The target is a DUF3224 domain-containing protein from Planctomycetota.

Target sequence: MRIQCEGWWQQEFLGKQAMEPLSLDFRDGAISGSGRDVVGPFTMTGMIREGSVAIDKQYVGQHSARYLGQFDGEGSMQGTWHIGTMTGPWMIYLRGKNAAGADVADVRIVGE

Starting nanobody, numbered sequentially along the chain: EVQLVESGGGLVQAGGSLRLSCVASGITSPPLLMAWYRQPPGNERDWVATIFARATRYADSVKGRFTVSRDNAKNTLYLQMNSLEPEDTATYYCWDEENKIWGQGTLVTVSS

Co-folded model of the target and the binder:
């Protein structure tokens, strides 16, 4: 199930930075997708299992960040990102439409 | 051992320009997050600008006049300062967030 998402991450000196666009596909607990933010284009690959979220965010031709967190069962995921010793918060909302145009209310099944 | 050495400071007339350099040595890879701070005579050290990968942010007092950049091949951070004002007079320091170290500073004096 592919979902157009809204998300952000925060770093102490850069403040909150939007991820827009952000498109994630959820299939059998696997997460895959792509997006863009102030650093540039990136891909995401990861897993959601029993509410726990782990995502590897790879900036194209650049560094990667590890996103660890929780899915709330209601359409948002949040946690902390990590690059070596640096860390900060992130949040992703599953608010967009999927490829079939379904509303955000159907997103509860991504945690299954 | 990681060390940061700033250079490029000096005396400049108001309205002029300077480019500061900060060379990092003793590193195994280019630092991902670096910053410029400044300390006006008799005052505390103030944040000026941050670069995180390709993302940049500036203090309001320097937006549009200062540009932070870097050359990872040379492990060098730059601060291009244009349209300098007497209030920009300070010792300028670079900061490496990963290693939590300061450079020694370079003095910028802007005369009217």
């Amino acid at each position: 199930m592919r979902i157009q998402c809204e998300g952000w991450w925060q770093q102490e000196f850069l403040g909150k930075q939007a991820m827009e666009p952000l498109s994630l596909d959820f299939r059998d607990g696997a997460i895959s997708g792509s997006g863009r933010d102030v650093v540039g284009p990136f891909t995401m690959t990861g897993m959601i299992r029993e509410g726990s979220v782990a995502i590897d965010k790879q900036y194209v031709g650049q560094h990667s960040a590890r996103y660890l967190g929780q899915f709330d069962g209601e359409g948002s995921m949040q946690g902390t990102w990590h690059i070596g010793t640096m860390t900060g918060p992130w949040m992703i909302y599953l608010r967009g439409k999927n490829a079939a145009g379904a509303d955000v209310a159907d997103v509860r099944i991504v945690g299954e | 051992e990681v060390q940061l050495v700033e250079s490029g400071g000096g005396l400049v007339q108001a309205g002029g320009s300077l480019r500061l350099s900060c060379v990092a040595s003793g590193i195994t890879s280019p630092p991902l997050l670096m910053a410029w701070y400044r300390q006006p005579p008799g005052n505390e050290r103030d944040w000026v600008a941050t670069i995180f990968a390709r993302a940049t942010r500036y203090a309001d007092s320097v937006k549009g006049r200062f540009t932070v950049s870097r050359d990872n091949a040379k492990n060098t951070l730059y601060l291009q300062m244009n349209s300098l004002e007497p209030e920009d007079t300070a010792t300028y320091y670079c900061w490496d967030e990963e290693n939590k170290i300061w450079g020694q500073g370079t003095l910028v004096t802007v005369s009217s």

All structures and binding outcomes here are computed predictions, not measurements.

## Design 1: Leu32Asn/Leu33Asn/Arg57Trp

As a result of Leu32Asn/Leu33Asn/Arg57Trp, predicted affinity decreases. In the starting binder's CDR1, Leu32 rests against target His63, Ile83 and Met86, and Leu33 against target Gln11 and Met86. Arg57, in CDR2, hydrogen-bonds to the backbone of target Phe13. The variant cannot be placed reliably. Losing either the greasy contacts or that bond could be responsible, and the starting design remains the current lead.

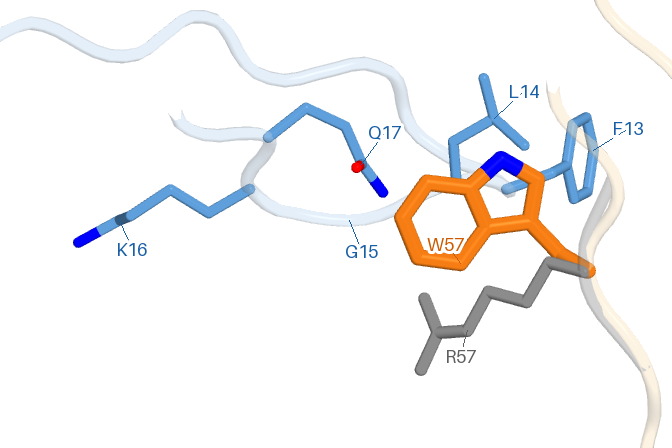
Arg57Trp laid onto the starting pose, with the old side chain gray, the new one orange, and target residues including Phe13 and Leu14 blue. These views use one predicted model apiece and draw its polar contacts as dashes; the discussion ignores those that don't recur across predictions.

## Design 2: Arg57Tyr

With Arg57Tyr installed, the nanobody is predicted to be an inferior binder. Arginine touches target Leu14 besides bonding to the neighbouring backbone, whereas the tyrosine variant finds no convincing pose. A rigid ring probably reaches that backbone less easily than a flexible, positively charged donor.

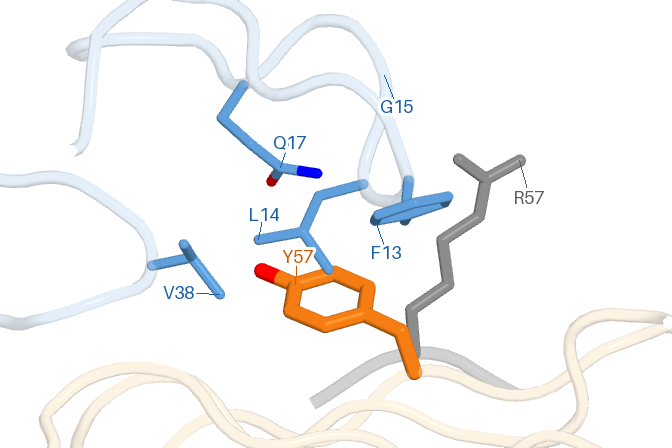
Arg57Tyr beside target Phe13, Leu14 and Val38.

## Design 3: Thr56Ile

When Thr56Ile is introduced into the current lead, modelled binding improves. This CDR2 threonine only grazes target Leu14, and isoleucine makes no lasting contact, so direct packing doesn't explain the gain. The binder may settle differently: its framework Trp47 now meets target Phe13, and its Glu97 no longer sits near the like-charged target Glu12, although its Arg54 loses packing against target Gln62. Thr56Ile is carried forward.

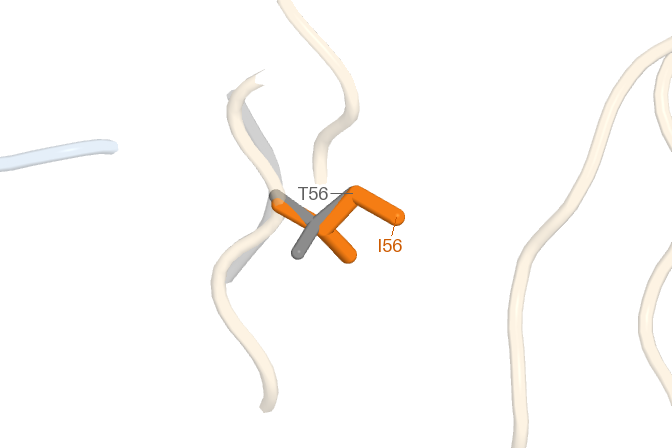
Thr56Ile, with no target residue close enough to draw.

## Design 4: Ala53Ile

Ala53Ile lowers the computed affinity. Alanine in this CDR2 position touches target Val39, and the isoleucine variant has no dependable pose. The extra bulk may be hard to accommodate with the rest of the loop as it stands.

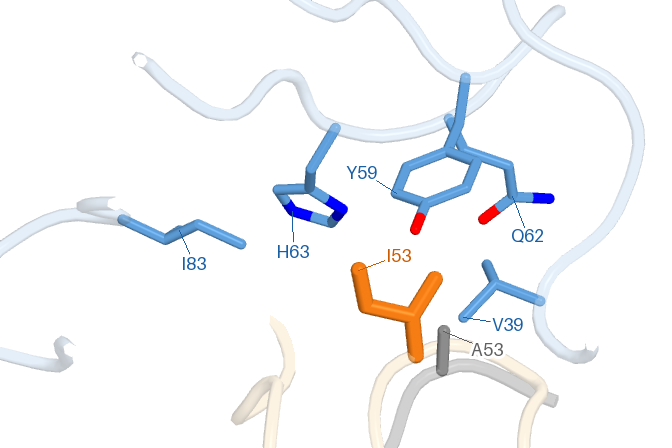
Ala53Ile among target Val39, Tyr59, Gln62 and His63.

## Design 5: Leu33Glu/Phe52Met/Glu98Asn

With Leu33Glu/Phe52Met/Glu98Asn in place, expect a far poorer binder. In the current lead, Phe52 of CDR2 lies against target Trp9, Leu14 and Ile83, and the backbone of CDR3's Glu98 bonds to target Thr85. No reliable complex emerges. Removing the ring and putting a charge beside target Met86 through Leu33Glu are both plausible causes, but neither is isolated.

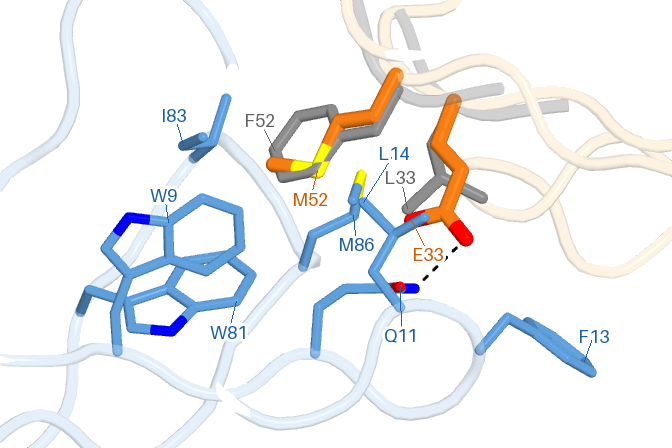
Phe52Met and Leu33Glu near target Trp9, Gln11, Leu14 and Met86.

## Design 6: Thr50Val/Ala53Ile/Arg57Lys

When Thr50Val/Ala53Ile/Arg57Lys enters the current lead's CDR2, predicted binding improves. Val50 trades a hydroxyl for a methyl and touches target Phe13 as well as Leu14. Ile53 reaches beyond target Val39 to Tyr59, Gln62 and His63, while Lys57 preserves the bond to the target's Phe13 backbone.

Because Ala53Ile alone is unfavourable, its fit apparently depends on one or both accompanying replacements. All three are kept.

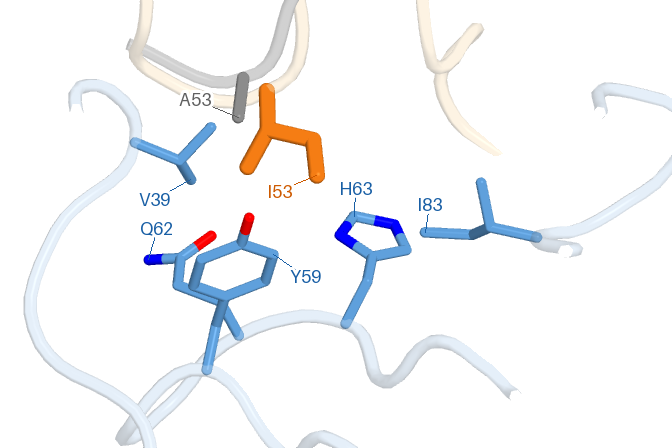
Ala53Ile with target Val39, Tyr59, Gln62, His63 and Ile83.

## Design 7: Phe52Ala

As a result of Phe52Ala, predicted affinity falls sharply. The phenyl ring sits among target Trp9, Leu14, Val39 and Met86, and without it the binder has no well-defined placement. A methyl group presumably leaves most of this hydrophobic space empty.

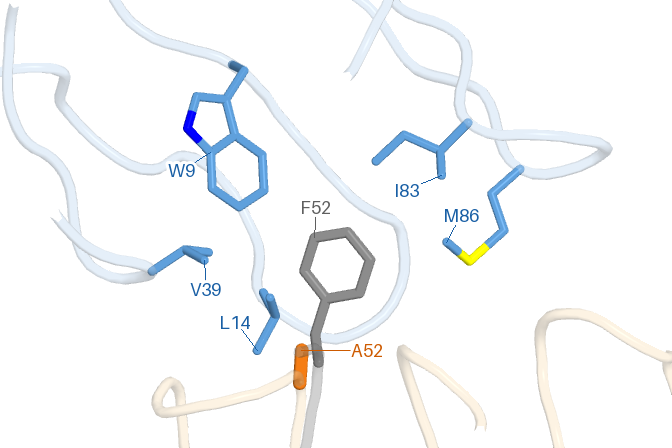
Phe52Ala facing target Trp9, Leu14, Val39 and Met86.

## Design 8: Phe52Asn/Ile53Val

Carrying Phe52Asn/Ile53Val, the nanobody is modelled as a much weaker binder, with an uncertain pose. Asparagine brings a polar amide to the ring's greasy site, and valine shortens the side chain that reaches target Tyr59 and His63. Given Phe52Ala, ring loss could be enough to explain this.

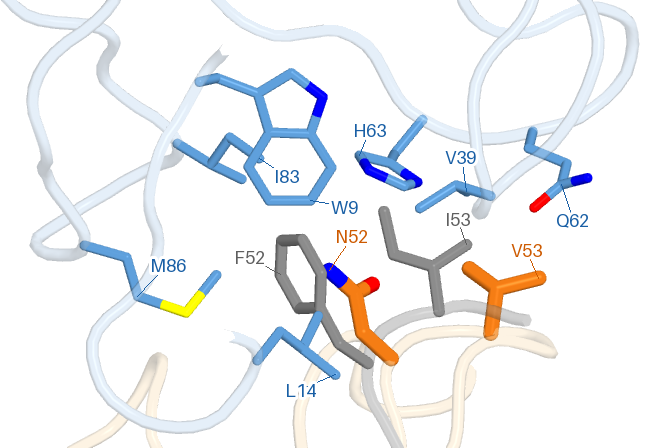
Phe52Asn and Ile53Val near target Trp9, Leu14, Val39 and His63.

## Design 9: Arg54Gly

When Arg54Gly is introduced, computed binding declines steeply. This CDR2 arginine hydrogen-bonds to the backbone of target Val39 and leans on target Gln62. Glycine loses the bond and only brushes that glutamine, and binder Ile53 loses contact with target His63. Added loop flexibility may compound the damage.

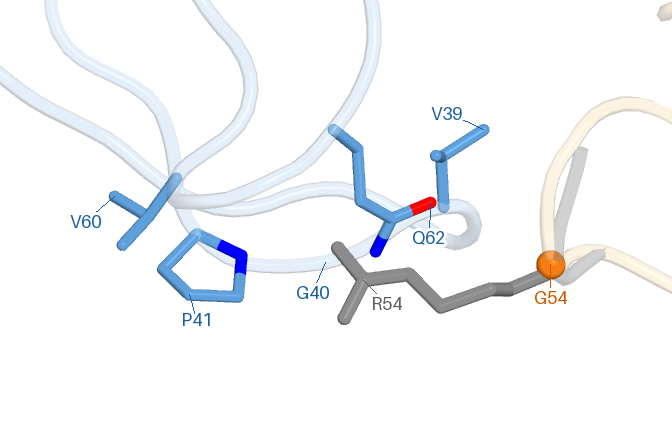
Arg54Gly beside target Val39, Val60 and Gln62.

## Design 10: Leu33Thr

Leu33Thr reduces the expected affinity. Leucine spans target Gln11, Phe13 and Met86, but threonine reaches only Phe13. Binder Phe52 picks up target Gln11, which seemingly cannot compensate for the shorter, more polar side chain.

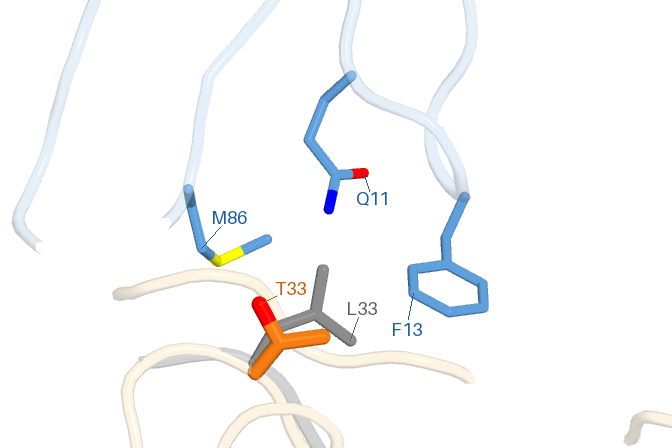
Leu33Thr with target Gln11, Phe13 and Met86.

## Design 11: Leu32Gly/Phe52Leu

With Leu32Gly/Phe52Leu installed, the prediction is a far inferior binder that lacks a trustworthy pose. Glycine removes the side chain covering target His63, Ile83 and Met86, while Leu52 stays hydrophobic but has no broad aromatic face. Either loss could matter.

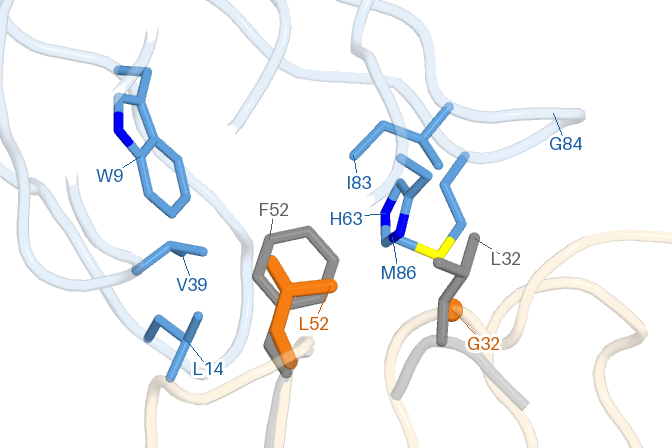
Phe52Leu and Leu32Gly near target Trp9, His63, Ile83 and Met86.

## Design 12: Ile53Tyr

When Ile53Tyr goes into the current lead, predicted binding drops heavily. Isoleucine fits against target Val39, Tyr59, Gln62 and His63, and the tyrosine variant cannot be positioned with confidence. Its long, rigid side chain probably exceeds the available room.

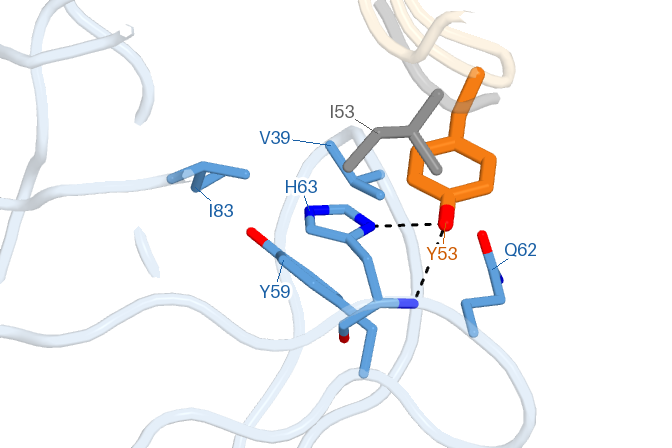
Ile53Tyr among target Val39, Tyr59, Gln62 and His63.

## Design 13: Leu32Val

As a result of Leu32Val, modelled affinity increases. Valine retains all of leucine's partners, target His63, Ile83 and Met86. Elsewhere, binder Lys57 loses its packing with target Leu14, and binder Glu97 with target Phe13. A compact branched side chain may fit more comfortably, though the contacts don't explain the gain. This becomes the current lead.

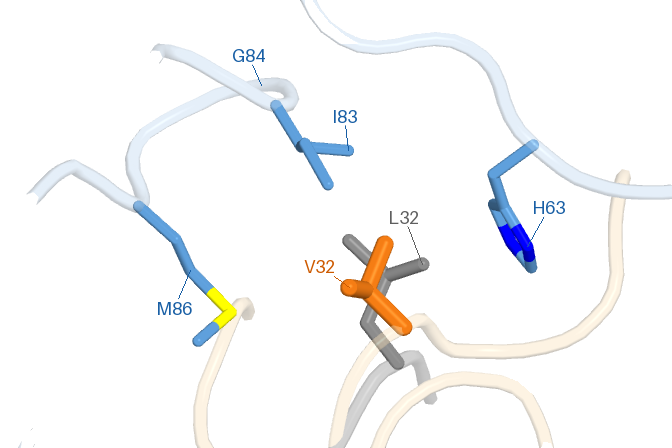
Leu32Val against target His63, Ile83 and Met86.

## Design 14: Leu33Tyr/Phe52Tyr

With Leu33Tyr/Phe52Tyr, the nanobody is expected to bind far more weakly. Binder Leu33 touches target Phe13 and Met86, and binder Phe52 is surrounded by target residues including Trp9, Leu14, Trp81 and Ile83. The variant's pose is unresolved. A buried hydroxyl at 52 or crowding at 33 could be the reason.

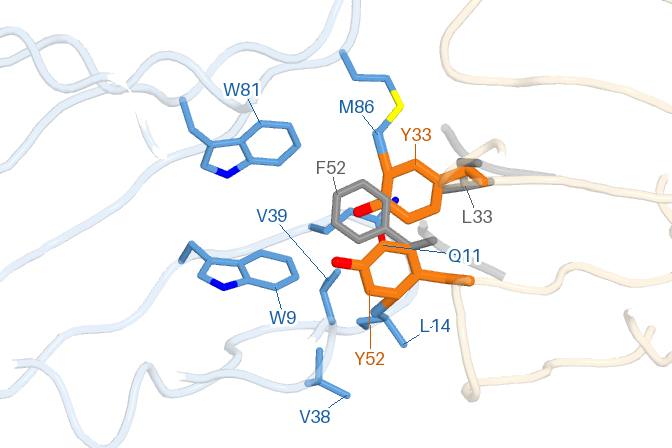
Phe52Tyr and Leu33Tyr near target Trp9, Leu14, Trp81 and Met86.

## Design 15: Pro31Met/Val50Thr/Glu98Thr

When Pro31Met/Val50Thr/Glu98Thr is introduced, computed binding declines greatly, and no clear binding mode remains. Binder Pro31 only skims target His63, and binder Glu98 the target's Ile83 to Thr85 stretch. Val50Thr returns a hydroxyl beside target Phe13, and removing proline may loosen CDR1, but the effects cannot be separated.

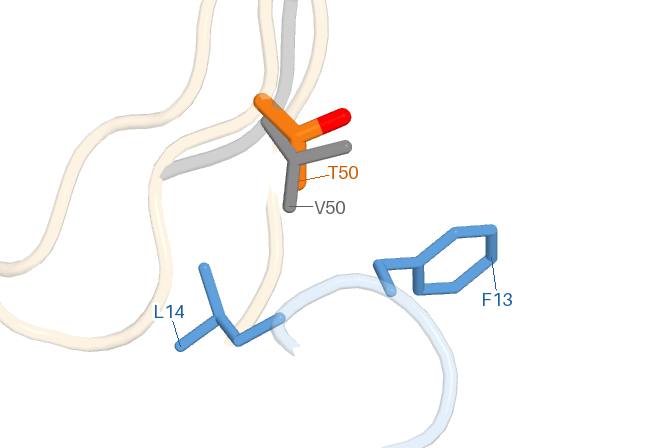
Val50Thr beside target Phe13 and Leu14.

## Design 16: Arg54Ser/Glu97Gly

Arg54Ser/Glu97Gly raises the predicted affinity. Serine gives up arginine's packing and its bond to the target's Val60 backbone, but keeps the bond to the Val39 backbone and adds one to target Gln62. Set against Arg54Gly, this suggests that hydrogen bonding matters more here than length or charge.

In CDR3, Gly97 gives up contact with target Met86 but removes a negative charge near target Glu12. Binder Trp95 now meets target Phe13, and binder Lys57 regains target Leu14. Both replacements are kept, with neither credited alone.

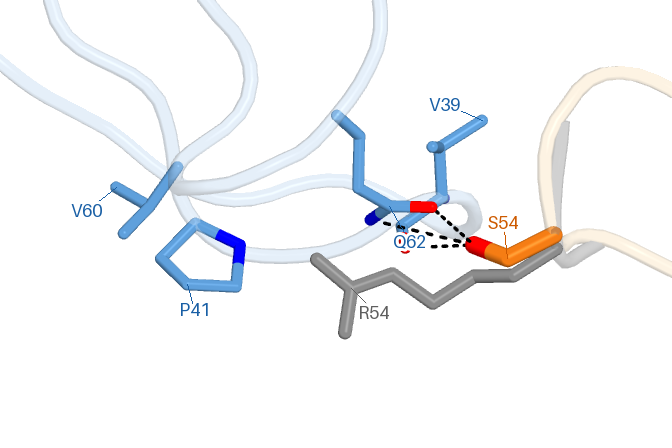
Arg54Ser beside target Val39, Val60 and Gln62.

## What the predictions favour

The best design overall is Design 16, which carries Leu32Val/Thr50Val/Ala53Ile/Arg54Ser/Thr56Ile/Arg57Lys/Glu97Gly. Its modelled interface is confident, and it is predicted to bind far better than the start.

Final sequence: EVQLVESGGGLVQAGGSLRLSCVASGITSPPVLMAWYRQPPGNERDWVAVIFISAIKYADSVKGRFTVSRDNAKNTLYLQMNSLEPEDTATYYCWDGENKIWGQGTLVTVSS

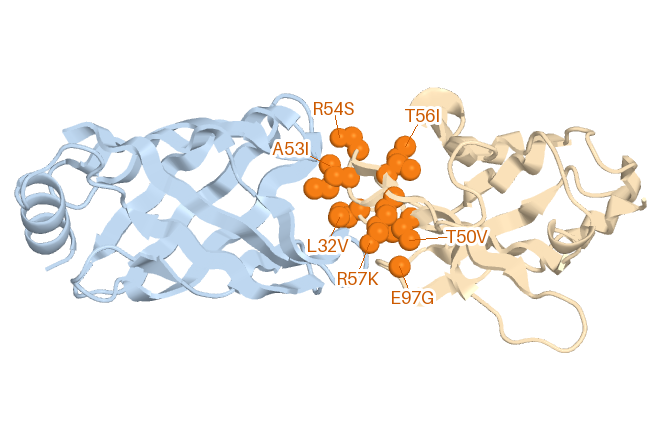
The final complex, with the target pale blue, the binder pale orange and side chains that differ from the start as orange spheres.

The predictions favour a hydrophobic centre built on binder Phe52, lying against Trp9, Gln11, Leu14 and Trp81 on the target's strands. Around it they prefer medium-sized aliphatic side chains on the binder: Val32 and Leu33 by target Met86, Val50 by target Phe13, and Ile53 by target Val39, the last only in the company of Val50 and Lys57.

At the edges, they favour hydrogen bonds to the target backbone, from serine or arginine at binder position 54 and lysine or arginine at 57. Keeping acidic residues away from target Glu12 may also help.

The single replacements to avoid are alanine at 52, threonine at 33, glycine at 54, and tyrosine at 53 or 57. Every design that replaces Phe52 is predicted to bind far worse, although only alanine is tested there alone.